Client: The target is the bacteriophage HK97-gp10 tail component from Nostoc: MTANISFSNVDRAIDAAFKEAVFLLGREFTKSITSNVWQWPTAPSPRNIIDTGRLRSSQQVSFQGVGQVTFAWPVDYSFYVHQGYTMSDGTVIPGRPWTTHALANFDVTRTVSTILRRDLGNG

The starting minibinder is: MNNKLKLTITVEYVTVKEVIELAEALARTGKPVGTSEKFQRLKLTPEELARLKEMGRRLLDAIKRGDEKATLEELIELFGYLFDLIVSSQ

Here is the predicted structure of the unmutated complex.
Amino acid sequence: MTANISFSNVDRAIDAAFKEAVFLLGREFTKSITSNVWQWPTAPSPRNIIDTGRLRSSQQVSFQGVGQVTFAWPVDYSFYVHQGYTMSDGTVIPGRPWTTHALANFDVTRTVSTILRRDLGNG
Amino acid sequence: MNNKLKLTITVEYVTVKEVIELAEALARTGKPVGTSEKFQRLKLTPEELARLKEMGRRLLDAIKRGDEKATLEELIELFGYLFDLIVSSQ
Repeated sequence: MTANISFSNVDRAIDAAFKEAVFLLGREFTKSITSNVWQWPTAPSPRNIIDTGRLRSSQQVSFQGVGQVTFAWPVDYSFYVHQGYTMSDGTVIPGRPWTTHALANFDVTRTVSTILRRDLGNG
Repeated sequence: MNNKLKLTITVEYVTVKEVIELAEALARTGKPVGTSEKFQRLKLTPEELARLKEMGRRLLDAIKRGDEKATLEELIELFGYLFDLIVSSQ
């Protein structure tokens, strides 16, 4: 038989599962940005992620093709908050890598597979 | 952007068409040559390759006999295994 058999409902389910997984990952990023894990016990710094809400609210998601998504925090300082930086007065602010933190326990590919099995295996 | 964080995540998931093309390539040549790049990058042990070939064979047989339920079941299993292989190769 031919290789052209089409399961358009399966392809739609795969795309939907990816988008749901991306939504869940976005929530994990937001949770990490606001997490108390980044609090510095020796200095209640105004550079705390919680204190600048602007970083969190800047989160954008953009789908760029099959299986590809870009998250962005397009404020001028997001890279330095993530990686760490030294303030002009010499104060060292350690990095707060919220993307790494969120991804430590969130497997996007496995999440997509789980959702797909839920949506197709129950049918 | 040096000051702005941007994270691009690529999930190496597959379409039905790509999975069928992979199954056909494995049946024809025993290797994923000529299929999607995500499959060609896999560093498969002989056991993993043999399992992929057998799963692909079952999928193609189900398609040939017109068994839609079996085809769907084999697709879901092959998707799951391919996702596991892709994740483990990173």

Consultant: All structures and binding effects here come from computation, not measurement.

Client: The first trial mutates the binder from F to W at position 83. What happens?

Consultant: F83 rests against target T109 and V112. The variant ties with the parent, the best design so far, which stays unless beaten. W83 meets target I14, V112 and S113, apparently an even trade.

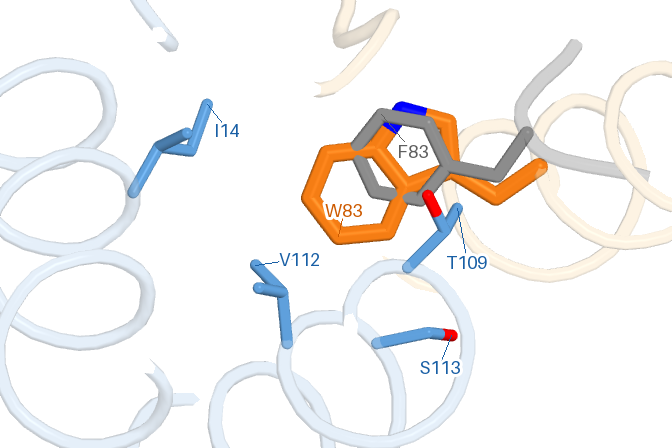
F to W at position 83, with the old side chain gray, the new one orange, and target I14, T109, V112 and S113 blue. In every panel, a dashed line is a polar contact in that particular model; some don't hold up in repeat predictions, and the text doesn't count them.

Client: And L to V at position 7?

Consultant: This loop residue touches target T99 and forms a backbone hydrogen bond with F71. There is no predicted change. Valine preserves both interactions.

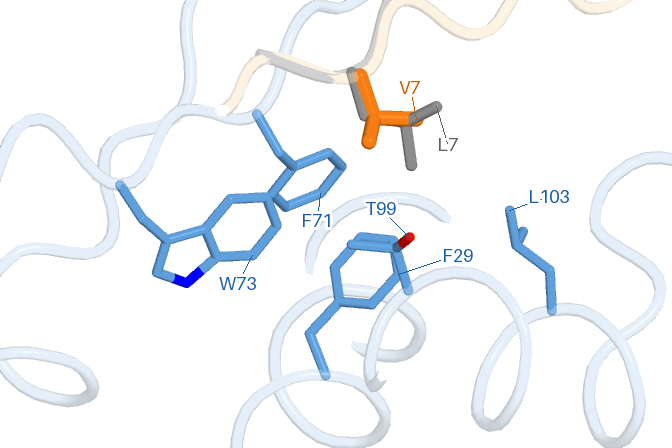
L to V at position 7, near target F71 and T99.

Client: What about N to L at position 3, T to M at 8 and L to M at 72?

Consultant: N3 hydrogen-bonds to target F79 and Y80, T8 bonds to target T70, and L72 grazes target V10. The combination underperforms in silico. Its placement is unreliable, so lost hydrogen bonds are only a possible cause.

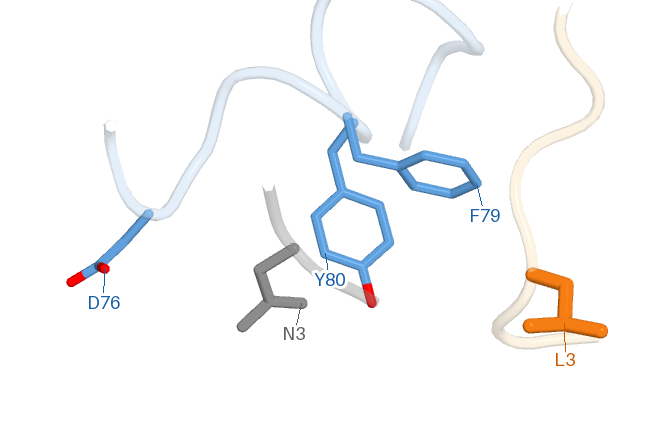
N to L at position 3, overlaid on the parent's pose near target D76, F79 and Y80.

Client: V to E at position 87?

Consultant: V87 only brushes target T109. The mutation scores level with the parent, although glutamate lies near the target's similarly negative D107.

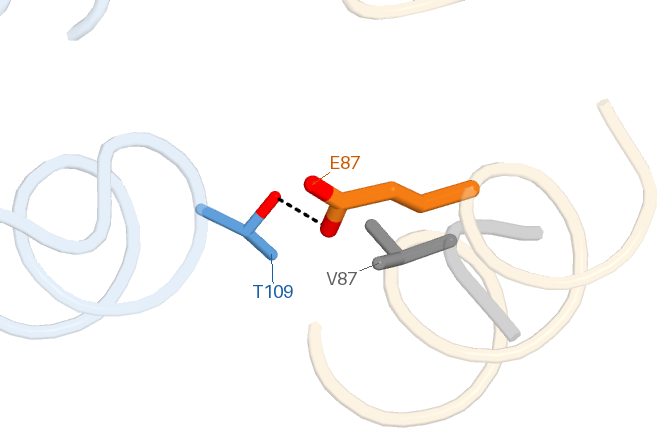
V to E at position 87, beside target T109.

Client: I to Y at position 20?

Consultant: I20, in the first helix, has no lasting target contact. The prediction holds steady, probably because tyrosine finds none either.

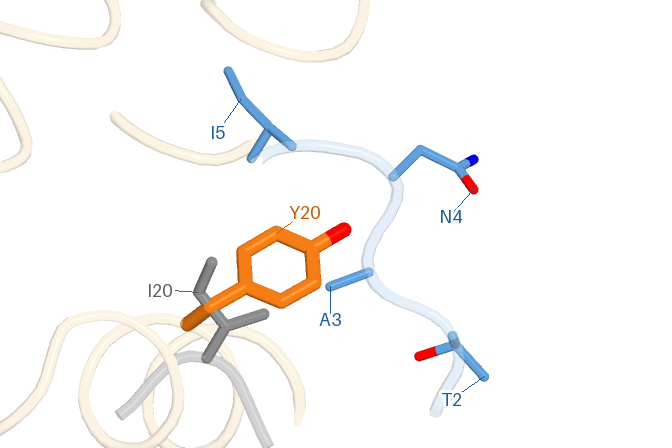
I to Y at position 20, with target N4 and I5.

Client: E to G at position 77?

Consultant: E77, in the fourth helix, skims target R117. The result is a computed tie. Glycine gives up that contact, which seems dispensable here.

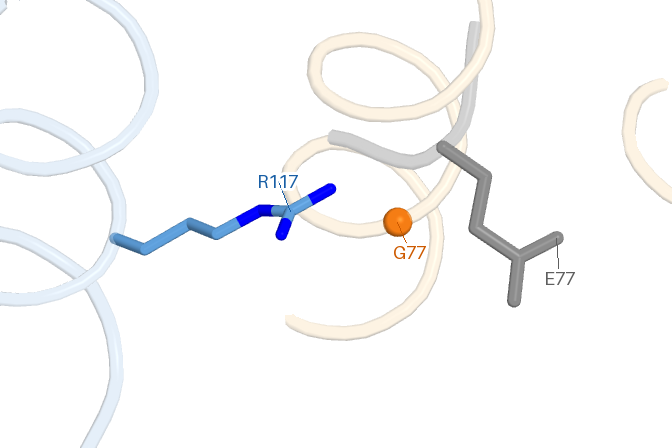
E to G at position 77, beside target R117.

Client: Y to K at position 13?

Consultant: Y13 sits in a loop against target I14, F18, V66 and G67. The mutation brings a large predicted gain and becomes the parent. K13 itself only grazes target D15, but binder I76 now reaches target S113, and binder D84 engages target V108 and T109. Lysine's positive charge may suit D15, and removing the bulky ring may let the fourth helix settle better.

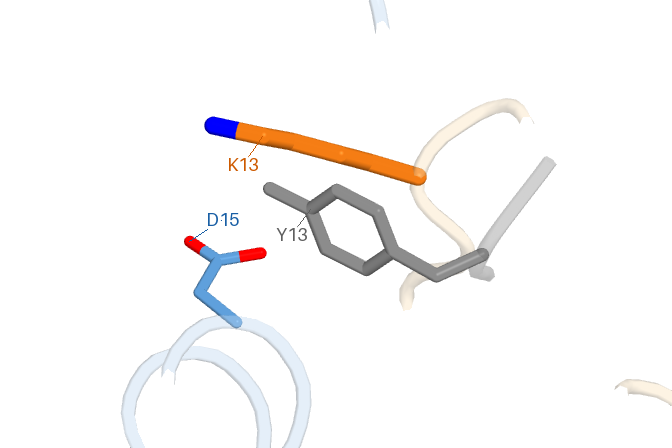
Y to K at position 13, beside target D15.

Client: N to G at position 3?

Consultant: N3 contacts target D76, F79 and Y80. Glycine scores about the same. Only the backbone bond to target F79 survives, suggesting the side chain adds little.

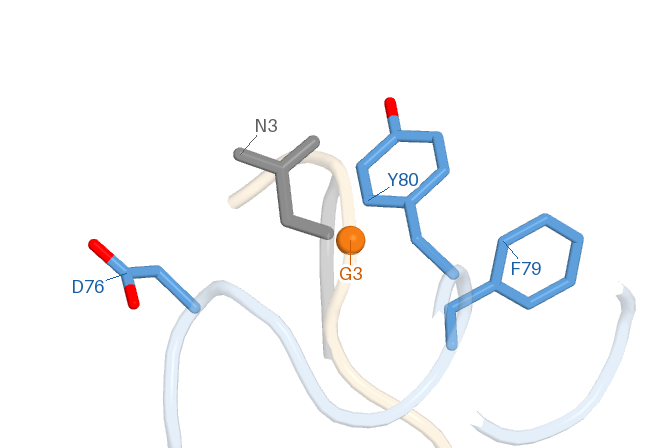
N to G at position 3, near target D76, F79 and Y80.

Client: D to I at position 84?

Consultant: D84 lies against target V108 and hydrogen-bonds to T109. Neither gain nor loss is predicted. Isoleucine retains the V108 contact, while the binder shifts and its L7 gains a backbone bond to target W73.

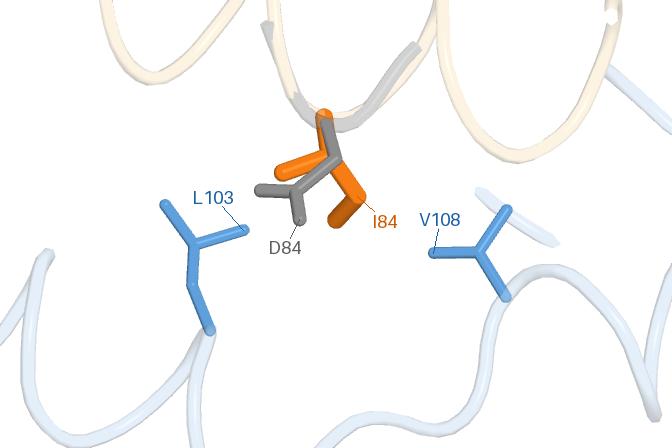
D to I at position 84, near target L103 and V108.

Client: And D to L at position 84?

Consultant: Replacing that same aspartate is again neutral in silico. Leucine also touches target V108, so hydrophobic contact may offset the missing hydrogen bond.

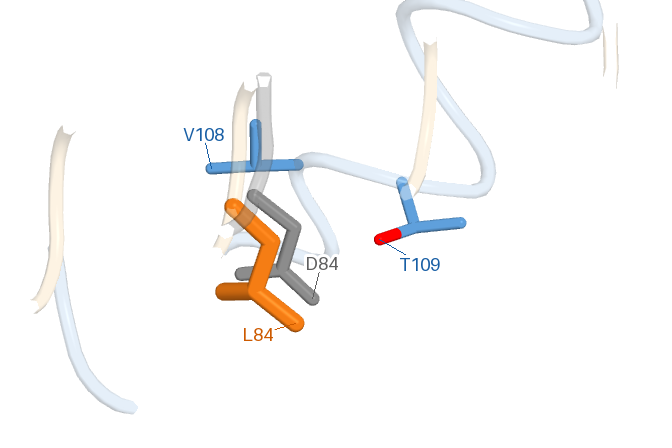
D to L at position 84, near target V108 and T109.

Client: I to N at position 76?

Consultant: I76 nestles among target S113, L116, R117 and L120. The variant scores below the parent. Asparagine keeps only L120, and binder E77 loses a salt bridge to target R117. A polar amide probably covers this leucine-bearing helix face poorly.

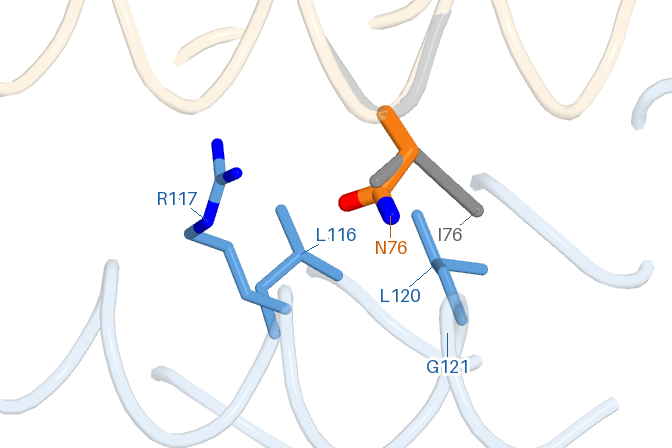
I to N at position 76, facing target L116, R117 and L120.

Client: L to P at position 7?

Consultant: L7 touches target F29 and T99 and pairs with the backbone of F71. Proline outperforms it in silico and is carried forward. The binder shifts, placing P7 against target S78, F79, H82 and W98, where binder L5 sits in the starting design. Binder I9 takes over the bond to target F71, and binder N3 loses contacts. Proline lacks a backbone NH, which may encourage this new strand pairing, and its ring plausibly suits the aromatic pocket.

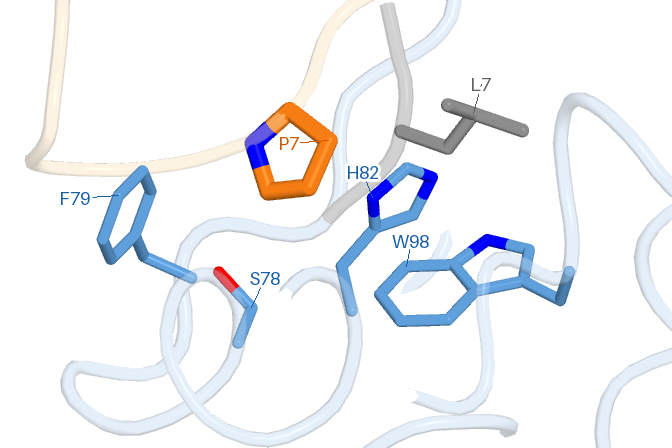
L to P at position 7, among target S78, F79, H82 and W98.

Client: L to N at position 5, F to T at 79 and F to M at 83?

Consultant: L5 now just brushes target F79. The binder's own F79 meets target I14 and L116, and its F83 meets target F18, A21, V108 and V112. Together the mutations score above the parent, and all are kept. T79 holds the same partners, M83 retains F18 and V112, and binder V11 and L75 gain target V22 and F7, respectively. Slimmer side chains may improve the fit, but no single mutation can be credited.

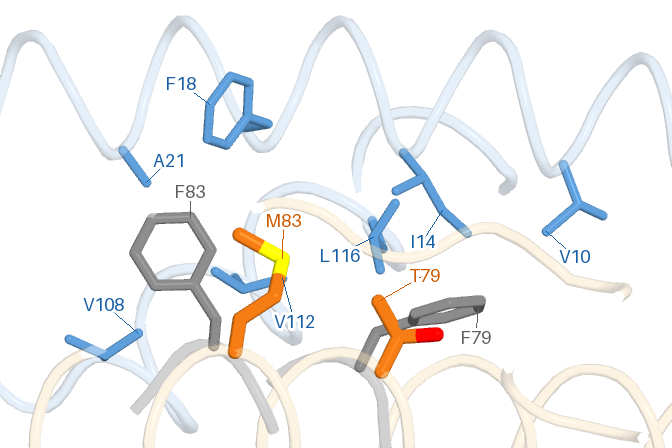
F to T at position 79 and F to M at 83, near target I14, F18, V112 and L116.

Client: V to A at position 16?

Consultant: V16 contacts target F7, V10 and D11. Alanine matches it in silico. It keeps the F7 contact and the backbone's bond to D11, which may suffice.

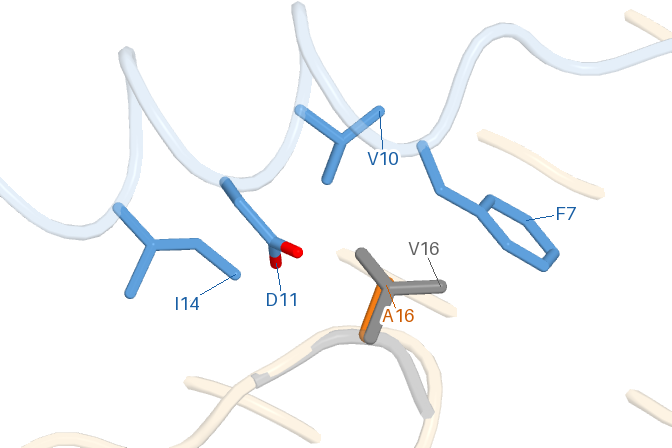
V to A at position 16, near target F7, V10 and D11.

Client: K to R at position 6, G to Y at 80 and D to N at 84?

Consultant: K6 bonds to the backbone of target P74, G80 lies just within reach of target V108, T109 and V112, and D84 bonds to target T109. The predicted loss is large. R6 loses its hydrogen bond, binder Y80 presses on target T109, V112 and S113, and N84 scarcely reaches T109. Tyrosine may wedge the helices apart, though this trial cannot isolate that.

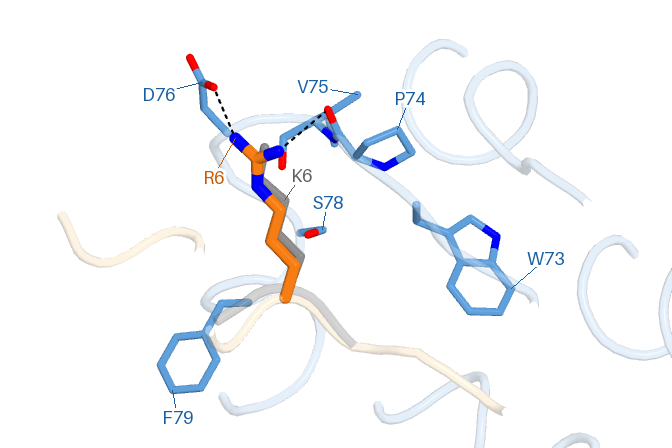
K to R at position 6, near target P74 and D76.

Client: K to L at position 6, I to Q at 20 and L to Y at 72?

Consultant: In this parent they touch target P74, F7 and L120, respectively. The set scores on a par with it. L6 still meets P74 without the hydrogen bond, Q20 grazes F7, and Y72 moves to target V10, suggesting tolerant positions or offsetting effects.

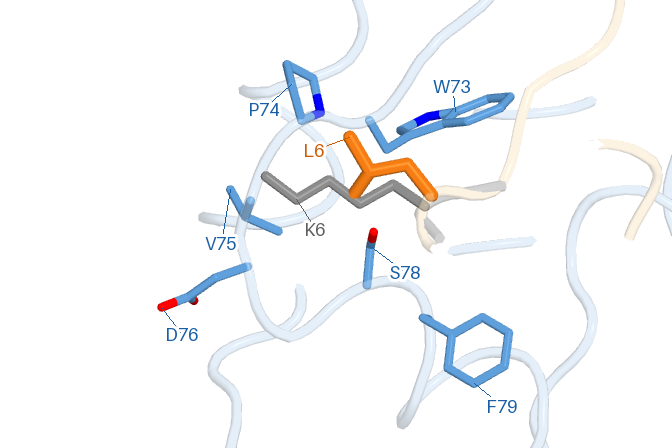
K to L at position 6, near target W73 and P74.

Client: T to V at position 8, A to E at 27 and L to A at 52?

Consultant: Only T8 has a steady target partner, A72. The prediction hardly moves. V8 lightly touches target T70, F71 and A72, while the other two remain off the interface.

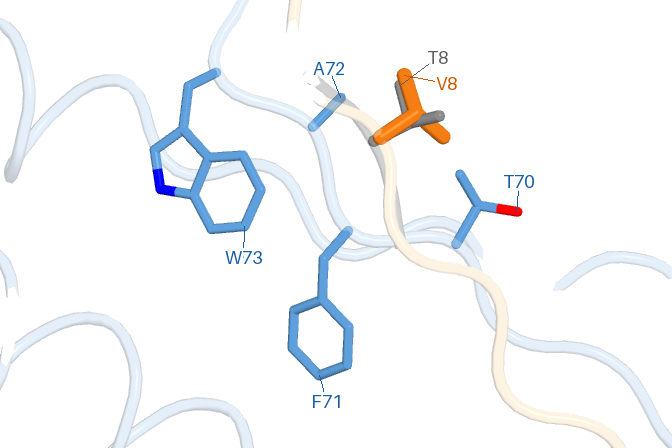
T to V at position 8, alongside target T70, F71 and A72.

Client: K to F at position 6?

Consultant: K6 leans on target P74 and bonds to its backbone. The designs are comparable in silico. The ring spreads over target A72, W73 and P74, perhaps compensating for the lost bond.

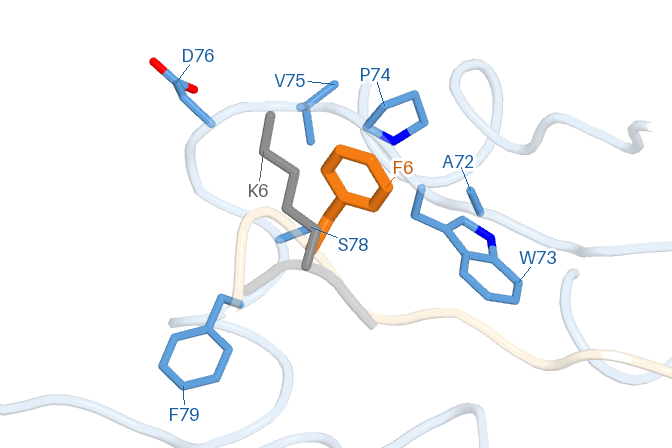
K to F at position 6, near target A72, W73 and P74.

Client: E to M at position 68?

Consultant: E68 rests on target N4 and I5. Methionine leaves the prediction essentially unchanged. It only skims I5, so this edge probably contributes little.

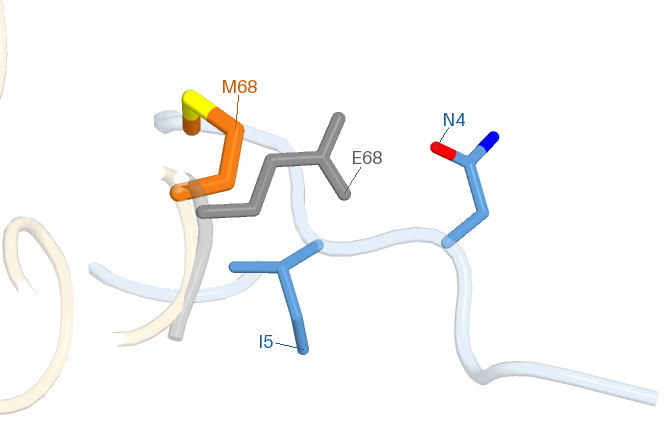
E to M at position 68, beside target N4 and I5.

Client: Which design is best overall?

Consultant: The one carrying L to N at position 5, L to P at 7, Y to K at 13, F to T at 79 and F to M at 83. It far outperforms the start in silico, and its interface is confidently predicted: MNNKNKPTITVEKVTVKEVIELAEALARTGKPVGTSEKFQRLKLTPEELARLKEMGRRLLDAIKRGDEKATLEELIELTGYLMDLIVSSQ

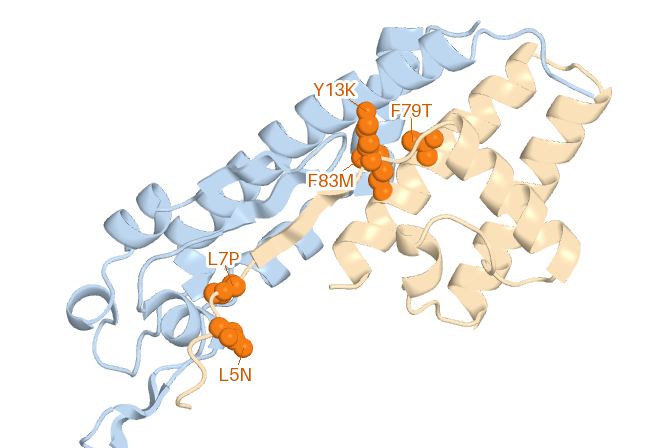
The final complex, with the target pale blue, the binder pale orange and the mutated side chains as orange spheres.

Client: So what does this target want from a binder?

Consultant: The predictions favor a strand paired with the target's strand, plus a helix covering its hydrophobic helical surface. Along the first stretch, they favor proline at 7 in the pocket around target W98, hydrophobic I9 and V11 with backbone bonds to target F71 and V69, and lysine over tyrosine at 13. In the final model, that lysine forms a salt bridge with target D15.

On the fourth helix, they favor hydrophobic isoleucine at 76 and, as part of a combined change, the slimmer T79 and M83. Position 84 accepts aspartate or, in an earlier parent, aliphatic side chains, while 6, 16 and 68 allow some variation. Avoid a polar residue such as asparagine at 76 and, less certainly, bulk at 80, where glycine appears to let the helices lie close.